The target is a DUF1858 domain-containing protein from Dysgonomonas.

Target sequence: MDTQLDINLQTKVAEMLDHYPQLEEVLLELSPSFAKLKNPILRKTIARVATLKQISEIARLNPGELISSLRKKANLCPANTNTEESHKFLPQPEWVNEEIVIETFDVCPILNEGKSPMKQIIEKSQSLKAEQILKIVTPFVPVPIIDILKAKEYKYWSKSNNNLIETYIIKE

Starting nanobody, numbered sequentially along the chain like the target: QVQLVESGGGLVQPGGRLRLSCAASGFTFSSAFMQWYRQSPGTERELVAAISNNDDTTDYGDSVKGRFTISRDNAKTTVYLEMNSLKPEDTATYYCSAFVDFDTYWGRGTQVTVSS

This is the structural model for those sequences.
């Protein structure tokens, strides 16, 4: 259905543009030289072997700013420095059931605007009825939110999926 | 003036080996992505191998992966293509290419013919 391609410094330019055609305009805004990649020969060759890191060096762009701009336009979560990997995911509990997920809340647009999703997550959790699950998608384990929900007697379970964290929330 | 001069082509029997060389001048070689392409009459030019400007990254066309090796010698401003286990379908004109500052330059090509 929707297979999301991650955008990082190792991502090949052609693969990215094939998956996210709208990103071509972001490249052109950052450097007019990227217009050269509209050439079909270069698109089938150089763009297939060049990573975003390499092309940023050729275009003399800051690689972090390049990645951030591309991820933002693709509606991906902000790139973060994964300062810690979450390796304490518990086995899936029996109450986790996709059929009773009433909403999947992706916080990435809110984070891309520089805002906190905390209030919305708490409000959505408080509107849950018995046997309803709220699923949230975050770029990292949302410890502050989990702590608040535990104090309010919610159950949660988290897993890693495609470099994102999915947290399932249900009322006890 | 950018010049790319290929050499080392020729006639070889199936299963044979060849080494192509591309001598480069007229640009800062260590800044260039270097590539080998090939083309047979009536077909589109296809990528054979590419090597980054600092030797870290190589890539190969699917049909040659495992049989061909690209390398570069920045001191000699030369890129190489080692071709092993050659097949009749490898018959083509092989072109050296340089990608520098978003411009692409091509050599005149060298013929490789694989035939009994």
């Amino acid at each position: 259905m929707d297979t999301q391609l991650d955008i990082n410094l190792q991502t090949k330019v052609a693969e990215m543009l094939d998956h996210y055609p709208q990103l071509e305009e972001v490249l052109l805004e950052l450097s007019p030289s990227f217009a050269k990649l509209k050439n079909p020969i270069l698109r089938k060759t150089i763009a297939r072997v060049a990573t975003l890191k390499q092309i940023s060096e050729i275009a003399r762009l800051n690689p972090g700013e390049l990645i951030s701009s591309l991820r933002k336009k693709a509606n991906l979560c902000p790139a973060n420095t994964n300062t810690e990997e979450s390796h304490k995911f518990l086995p899936q509990p029996e109450w986790v059931n996709e059929e009773i997920v009433i909403e999947t809340f992706d916080v990435c647009p809110i984070l891309n605007e520089g805002k906190s999703p905390m209030k919305q997550i708490i409000e959505k959790s408080q509107s849950l009825k018995a046997e309803q699950i709220l699923k949230i998608v975050t770029p990292f384990v949302p410890v502050p939110i989990i702590d608040i929900l535990k104090a309010k007697e919610y159950k949660y379970w988290s897993k890693s999926n495609n470099n994102l964290i999915e947290t399932y929330i249900i009322k006890e | 003036q950018v010049q790319l001069v290929e050499s080392g082509g020729g006639l070889v029997q199936p299963g044979g080996r060849l080494r192509l060389s591309c001598a480069a001048s007229g640009f800062t070689f260590s800044s260039a992505f270097m590539q080998w392409y090939r083309q047979s009459p009536g077909t589109e030019r296809e990528l054979v191998a590419a090597i980054s400007n600092n030797d870290d990254t190589t890539d190969y066309g699917d049909s040659v992966k495992g049989r061909f090796t690209i390398s570069r010698d920045n001191a000699k401003t030369t890129v190489y293509l080692e071709m092993n286990s050659l097949k009749p379908e490898d018959t083509a004109t092989y072109y050296c290419s340089a990608f520098v500052d978003f411009d692409t330059y091509w050599g005149r090509g060298t013929q490789v013919t694989v035939s009994s």

All structures and shifts in binding described here are computed by a model, and none is measured.

Problem: With the starting nanobody as the reference, what does F102S in CDR3 do?

Solution: Predicted affinity falls. Phe102 lies against target Ser33, Phe34, Lys36, Ile58 and Ala59, while the serine variant has no reliable pose. A small polar side chain probably cannot fill this largely nonpolar site.

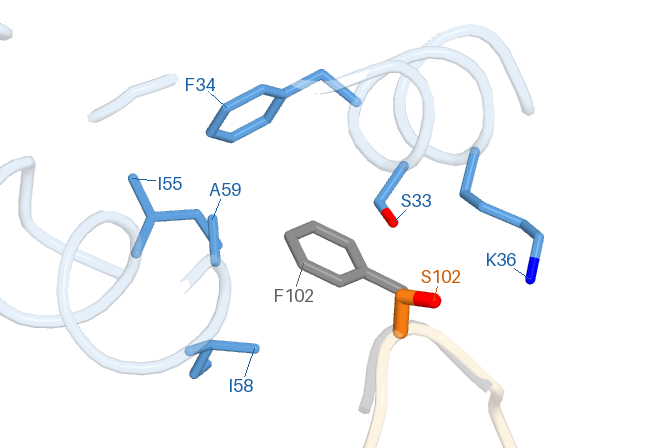
F102S is overlaid on the earlier pose near target Phe34, Lys36 and Ile58, with the old side chain gray, the new one orange and target residues blue. Only one of the repeated predictions is pictured each time, with dashes for its possible hydrogen bonds; a bond that most other predictions lack is treated as absent in the text.

Problem: How does Q35W in CDR1 fare?

Solution: Predicted affinity is about level, so the reference stays. Gln35 touches target Ile46, and tryptophan also reaches Leu42 and Thr45. The backbone of binder Phe102 gains a hydrogen bond to target Lys36, but binder Tyr37 loses one to target Thr45, so gains and losses may cancel.

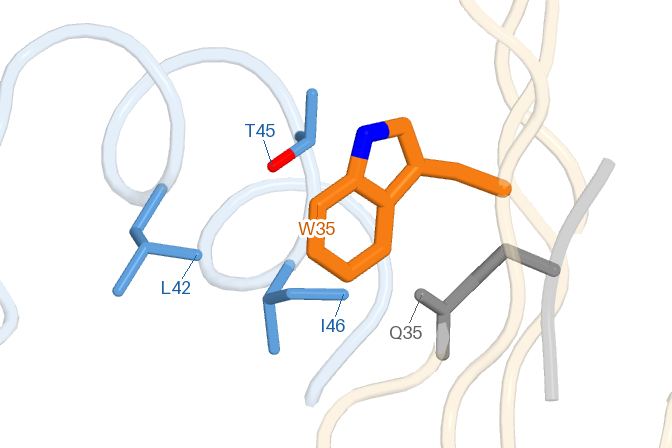
Q35W is shown with target Leu42, Thr45 and Ile46.

Problem: What follows from adding a hydroxyl with F99Y in CDR3?

Solution: The variant comes out behind in the prediction. Phe99 rests on target Leu42, Ile46 and Ile58, and the model cannot place the tyrosine variant with confidence. These aliphatic side chains offer a hydroxyl no partner, which may make it costly to bury.

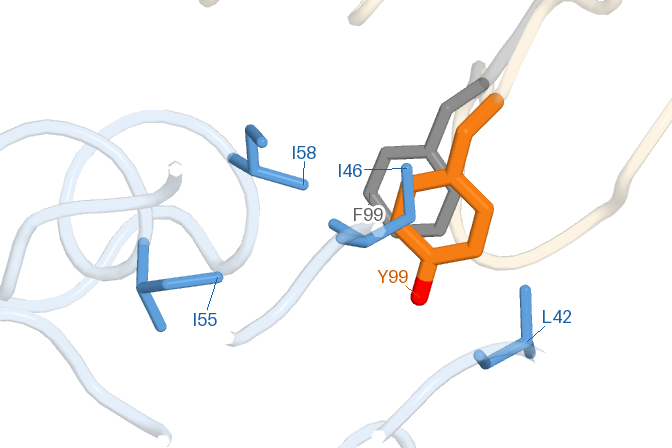
F99Y is shown with target Leu42, Ile46, Ile55 and Ile58.

Problem: What happens when F33T/T57G shrinks a side chain in both CDR1 and CDR2?

Solution: Predicted affinity decreases, and no dependable pose emerges. In the reference, Phe33 covers target Ala50, Gln54 and Ile58, and Thr57 hydrogen-bonds to that same glutamine. Losing either the ring or the hydroxyl could be responsible.

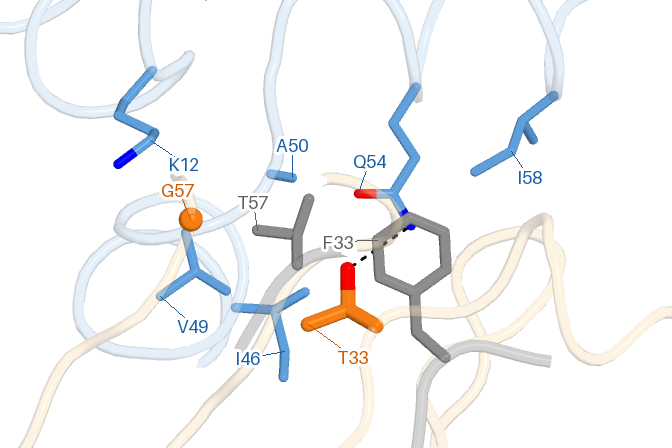
F33T/T57G is shown with target Val49, Ala50, Gln54 and Ile58.

Problem: What is the effect of T104F in CDR3?

Solution: Predicted affinity rises, and this design becomes the reference. Thr104 touches only target Leu42, whereas phenylalanine spans Ile41, Leu42 and Ile46. The ring probably buries more of this hydrophobic helical surface than threonine can.

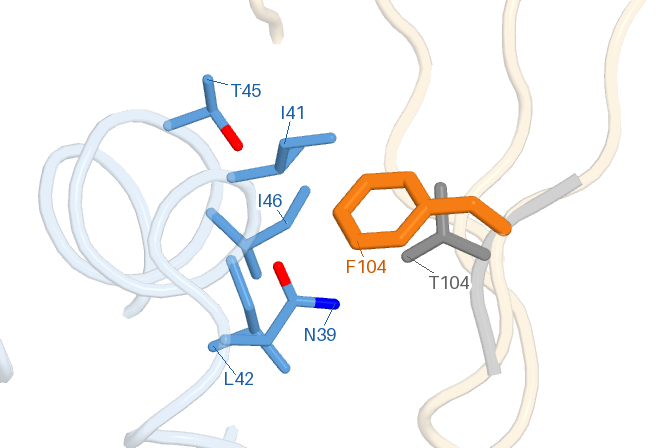
T104F is shown with target Ile41, Leu42 and Ile46.

Problem: With Phe104 in place, how does D59E/F99I, in CDR2 and CDR3, compare?

Solution: It is far less likely to bind, by the model, and its pose is uncertain. In the reference, Asp59 forms a salt bridge with target Arg48, and Phe99 contacts target Leu42 and Ile46. Glutamate keeps the charge but reaches farther, and isoleucine stays nonpolar but lacks the flat ring. Either altered shape might fit poorly.

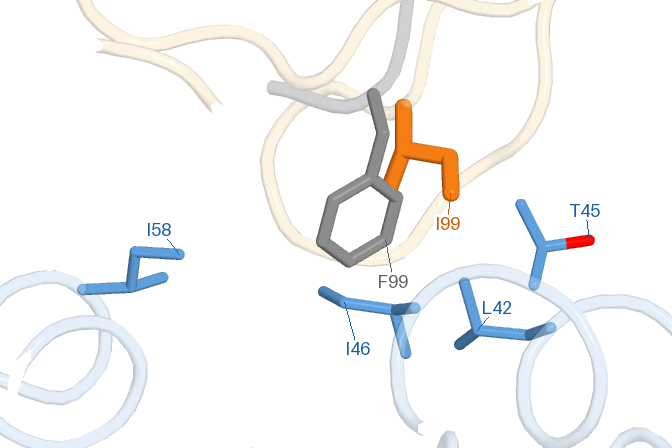
F99I is shown with target Leu42, Thr45, Ile46 and Ile58.

Problem: What does D59Y/D103K, which replaces aspartates in CDR2 and CDR3, do?

Solution: Predicted affinity falls sharply, with no trustworthy pose. Asp59 and Asp103 pair with target Arg48 and Lys36, respectively. Tyrosine cannot form the first salt bridge, and lysine may be repelled at the second site, though this step cannot separate the two effects.

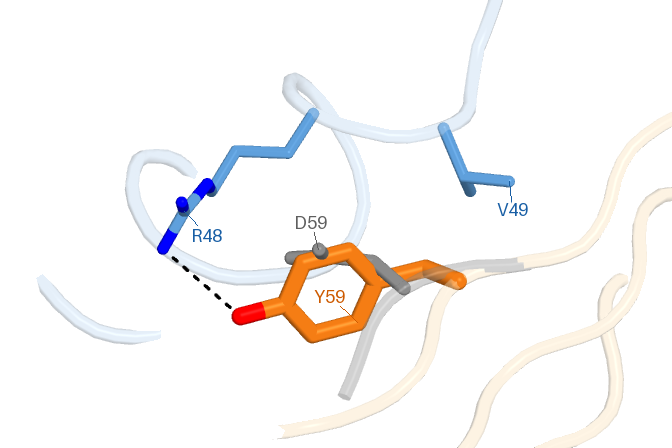
D59Y is shown with target Arg48 and Val49.

Problem: How does the model respond to F33I/F102Y, in CDR1 and CDR3?

Solution: The pair comes out far behind in the prediction and cannot be placed reliably. Phe33 now spreads over target Ile46, Val49, Ala50, Gln54 and Ile58, a surface that isoleucine may cover less well. Tyr102 would bring a hydroxyl to the site where Phe102 meets target Phe34, Ile55 and Ile58. Either could be at fault.

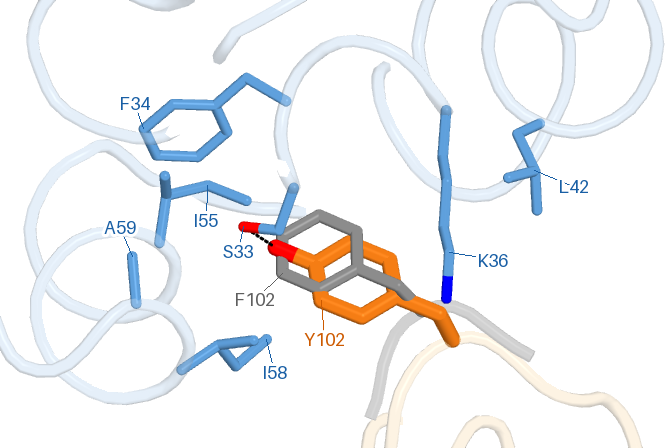
F102Y is shown with target Phe34, Lys36, Ile55 and Ile58.

Problem: What comes of T57W/F99I, in CDR2 and CDR3?

Solution: Predicted affinity decreases steeply, and the binding geometry is unresolved. Thr57 sits against target Lys12 and Val49, where tryptophan may be too bulky. F99I again takes the ring away from target Leu42 and Ile46. Its presence in two large losses makes it suspect, but it is never tested alone.

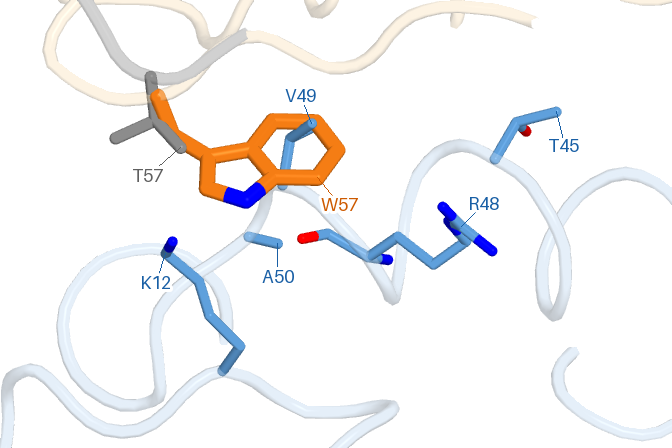
T57W is overlaid on the earlier pose near target Lys12, Arg48 and Val49.

Problem: What about F33Y/S52D, in CDR1 and CDR2?

Solution: By the model, this variant is much less likely to bind, and it has no convincing pose. Ser52 only grazes target Val49 and Gln54, and Phe33 contacts both. Adding a charge and a hydroxyl beside this mostly nonpolar patch may carry a cost in shedding water.

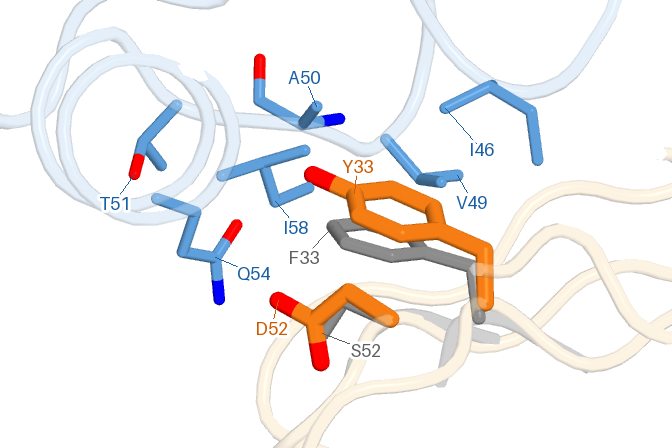
F33Y/S52D is overlaid on the earlier pose near target Val49, Ala50 and Gln54.

Problem: What does F33G in CDR1 do on its own?

Solution: Predicted affinity falls a long way, and no firm pose remains. Glycine has no side chain to cover the target surface from Ile46 to Ile58, and it may also loosen the backbone. This single change suggests that Phe33 is an anchor, consistent with the earlier pairs that replace it.

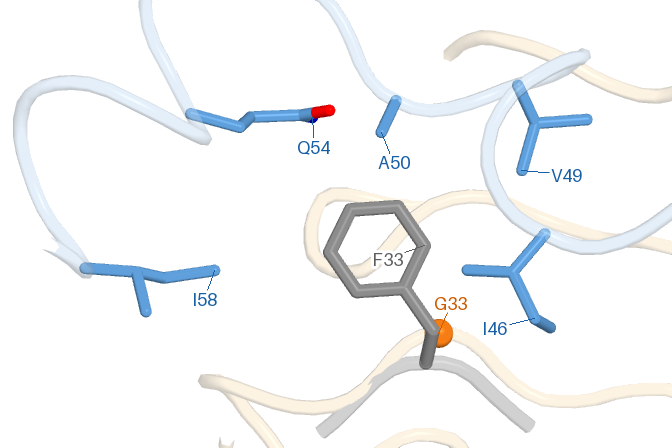
F33G is shown with target Ile46, Val49, Ala50, Gln54 and Ile58.

Problem: How does T57N/F102W, in CDR2 and CDR3, fare?

Solution: Predicted affinity increases, and the reference takes on both changes. Asn57 keeps threonine's contacts with target Lys12 and Val49 and adds a hydrogen bond to the Val49 backbone. Trp102 holds most of phenylalanine's contacts, gaining target Leu42 and giving up Ala59. Binder Asp103 loses its salt bridge to target Lys36, so that pairing appears dispensable here. The gain could come from the larger ring, the new hydrogen bond or both.

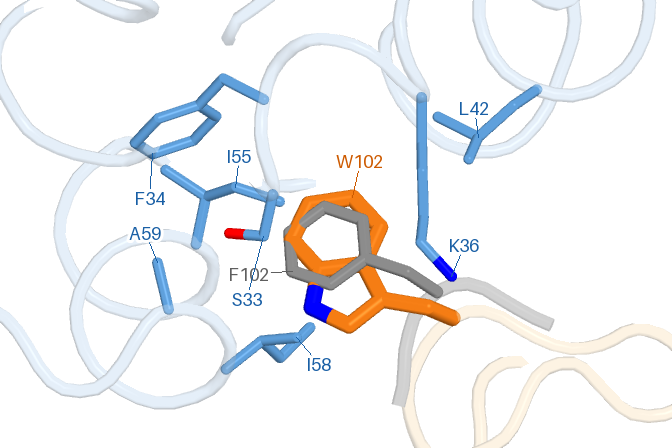
F102W is shown with target Phe34, Lys36, Leu42, Ile55 and Ile58.

Problem: What is the result of S31K/D56G, in CDR1 and CDR2?

Solution: The design comes out ahead in the prediction and becomes the reference. Neither position touches the target steadily, before or after. Nearby, binder Asp55 gains a hydrogen bond to target Gln54, while binder Asn57 loses its hydrogen bond and packing with target Val49. Glycine may let CDR2 settle differently, but the contacts do not clearly explain the gain.

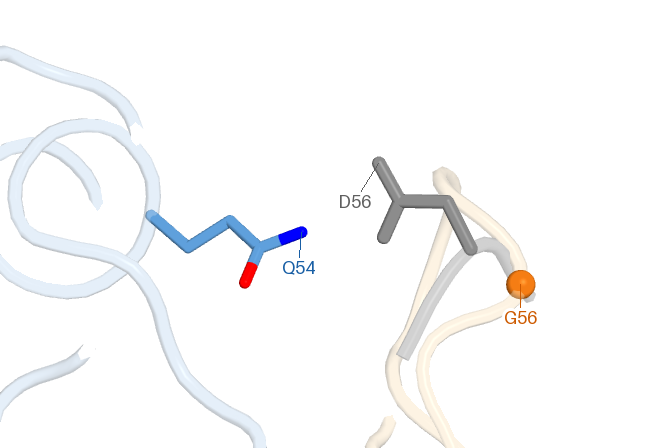
D56G is shown with target Gln54.

Problem: What happens with histidines in CDR2 and CDR3, as in N53H/W102H?

Solution: Predicted affinity decreases greatly. Asn53 hydrogen-bonds to target Gln54, whereas His53 merely leans on it. Trp102 reaches target Ser33, Phe34, Lys36, Leu42, Ile55, Ile58 and Ala59, but His102 retains only Lys36 and Ile58. A backbone hydrogen bond from His102 to that lysine, and a new contact between binder Ser52 and target Val49, apparently cannot offset the combined losses.

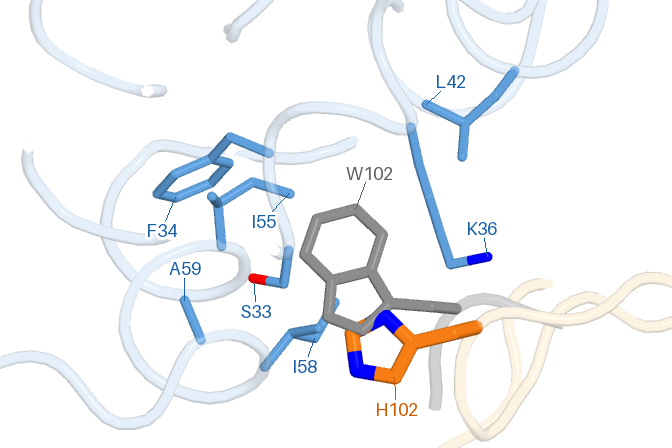
W102H is shown with target Phe34, Lys36, Leu42, Ile55 and Ile58.

Problem: How does S52I/T58S, within CDR2, compare?

Solution: It lands well behind in the prediction. Ile52 presses on target Val49 and Gln54, which serine only brushes, and Ser58 drops threonine's faint contact with that valine. Binder Ala50 and Asp59 also gain contact with the valine, but Phe33 loses it, and binder Asn53 and Asn54 lose their hydrogen bonds to target Gln54. The added bulk may displace these more useful interactions.

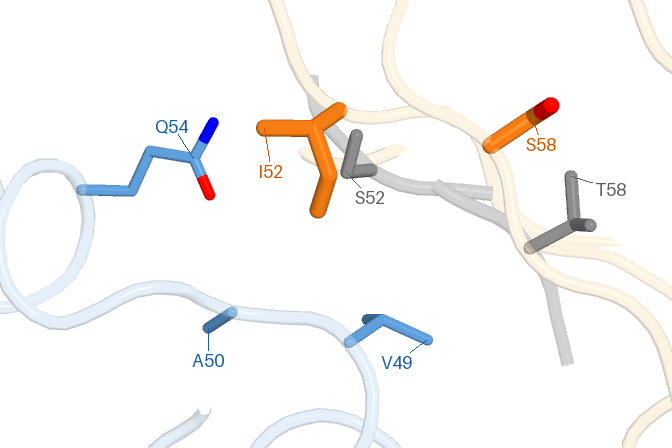
S52I/T58S is shown with target Val49, Ala50 and Gln54.

Problem: What does S52K/N57Q, also within CDR2, do?

Solution: Predicted affinity falls heavily, leaving no credible pose. Lys52 would put a long, charged side chain where serine just skims target Val49 and Gln54, and Gln57 lengthens the residue that rests on target Lys12. Crowding would fit all three replacements of Ser52, although each comes with a second change.

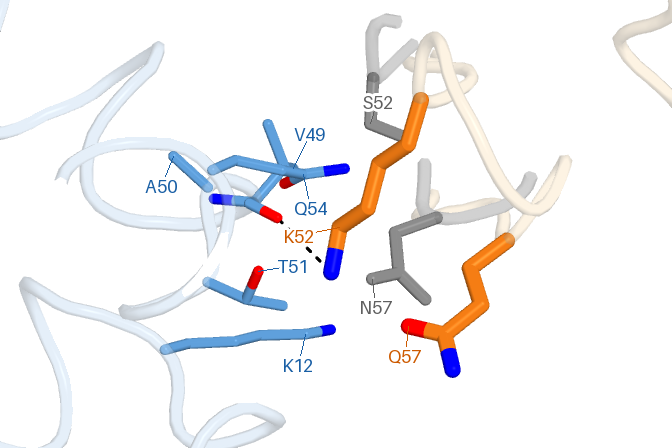
S52K/N57Q is shown with target Lys12, Val49 and Gln54.

The best design overall carries S31K/D56G/T57N/F102W/T104F. It comes out far ahead of the start in the prediction, with a moderately confident interface.

Its sequence is: QVQLVESGGGLVQPGGRLRLSCAASGFTFSKAFMQWYRQSPGTERELVAAISNNDGNTDYGDSVKGRFTISRDNAKTTVYLEMNSLKPEDTATYYCSAFVDWDFYWGRGTQVTVSS

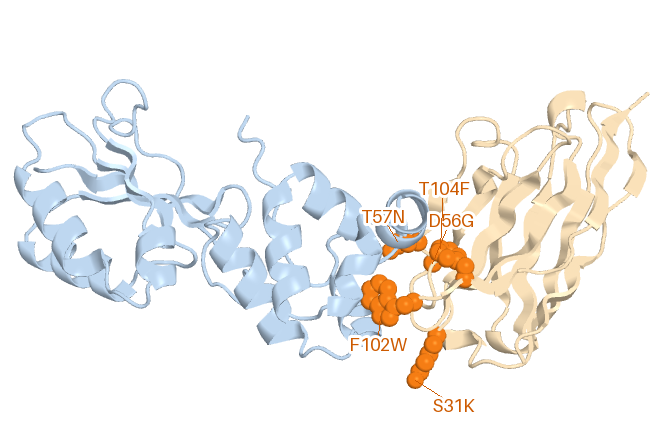
The whole final complex shows the target in pale blue and the binder in pale orange, with side chains that differ from the start as orange spheres.

The predictions favor large, hydrophobic aromatic side chains against this target's helices. Binder Phe33 covers target Ile46, Val49, Ala50 and Gln54, while binder Phe99 and Phe104 share target Leu42 and Ile46. Binder Trp102 fills the site around target Phe34, Ile55 and Ile58.

Beside these rings, the model favors compact polar residues. Binder Asn53, Asn54 and Asp55 hydrogen-bond to target Gln54, binder Asn57 meets target Lys12, and binder Asp59 pairs with target Arg48. The predictions argue against shrinking the rings at binder positions 33 and 102 or adding a hydroxyl at 99. On the weaker evidence of paired changes, they also discourage enlarging Ser52 or replacing Asp59.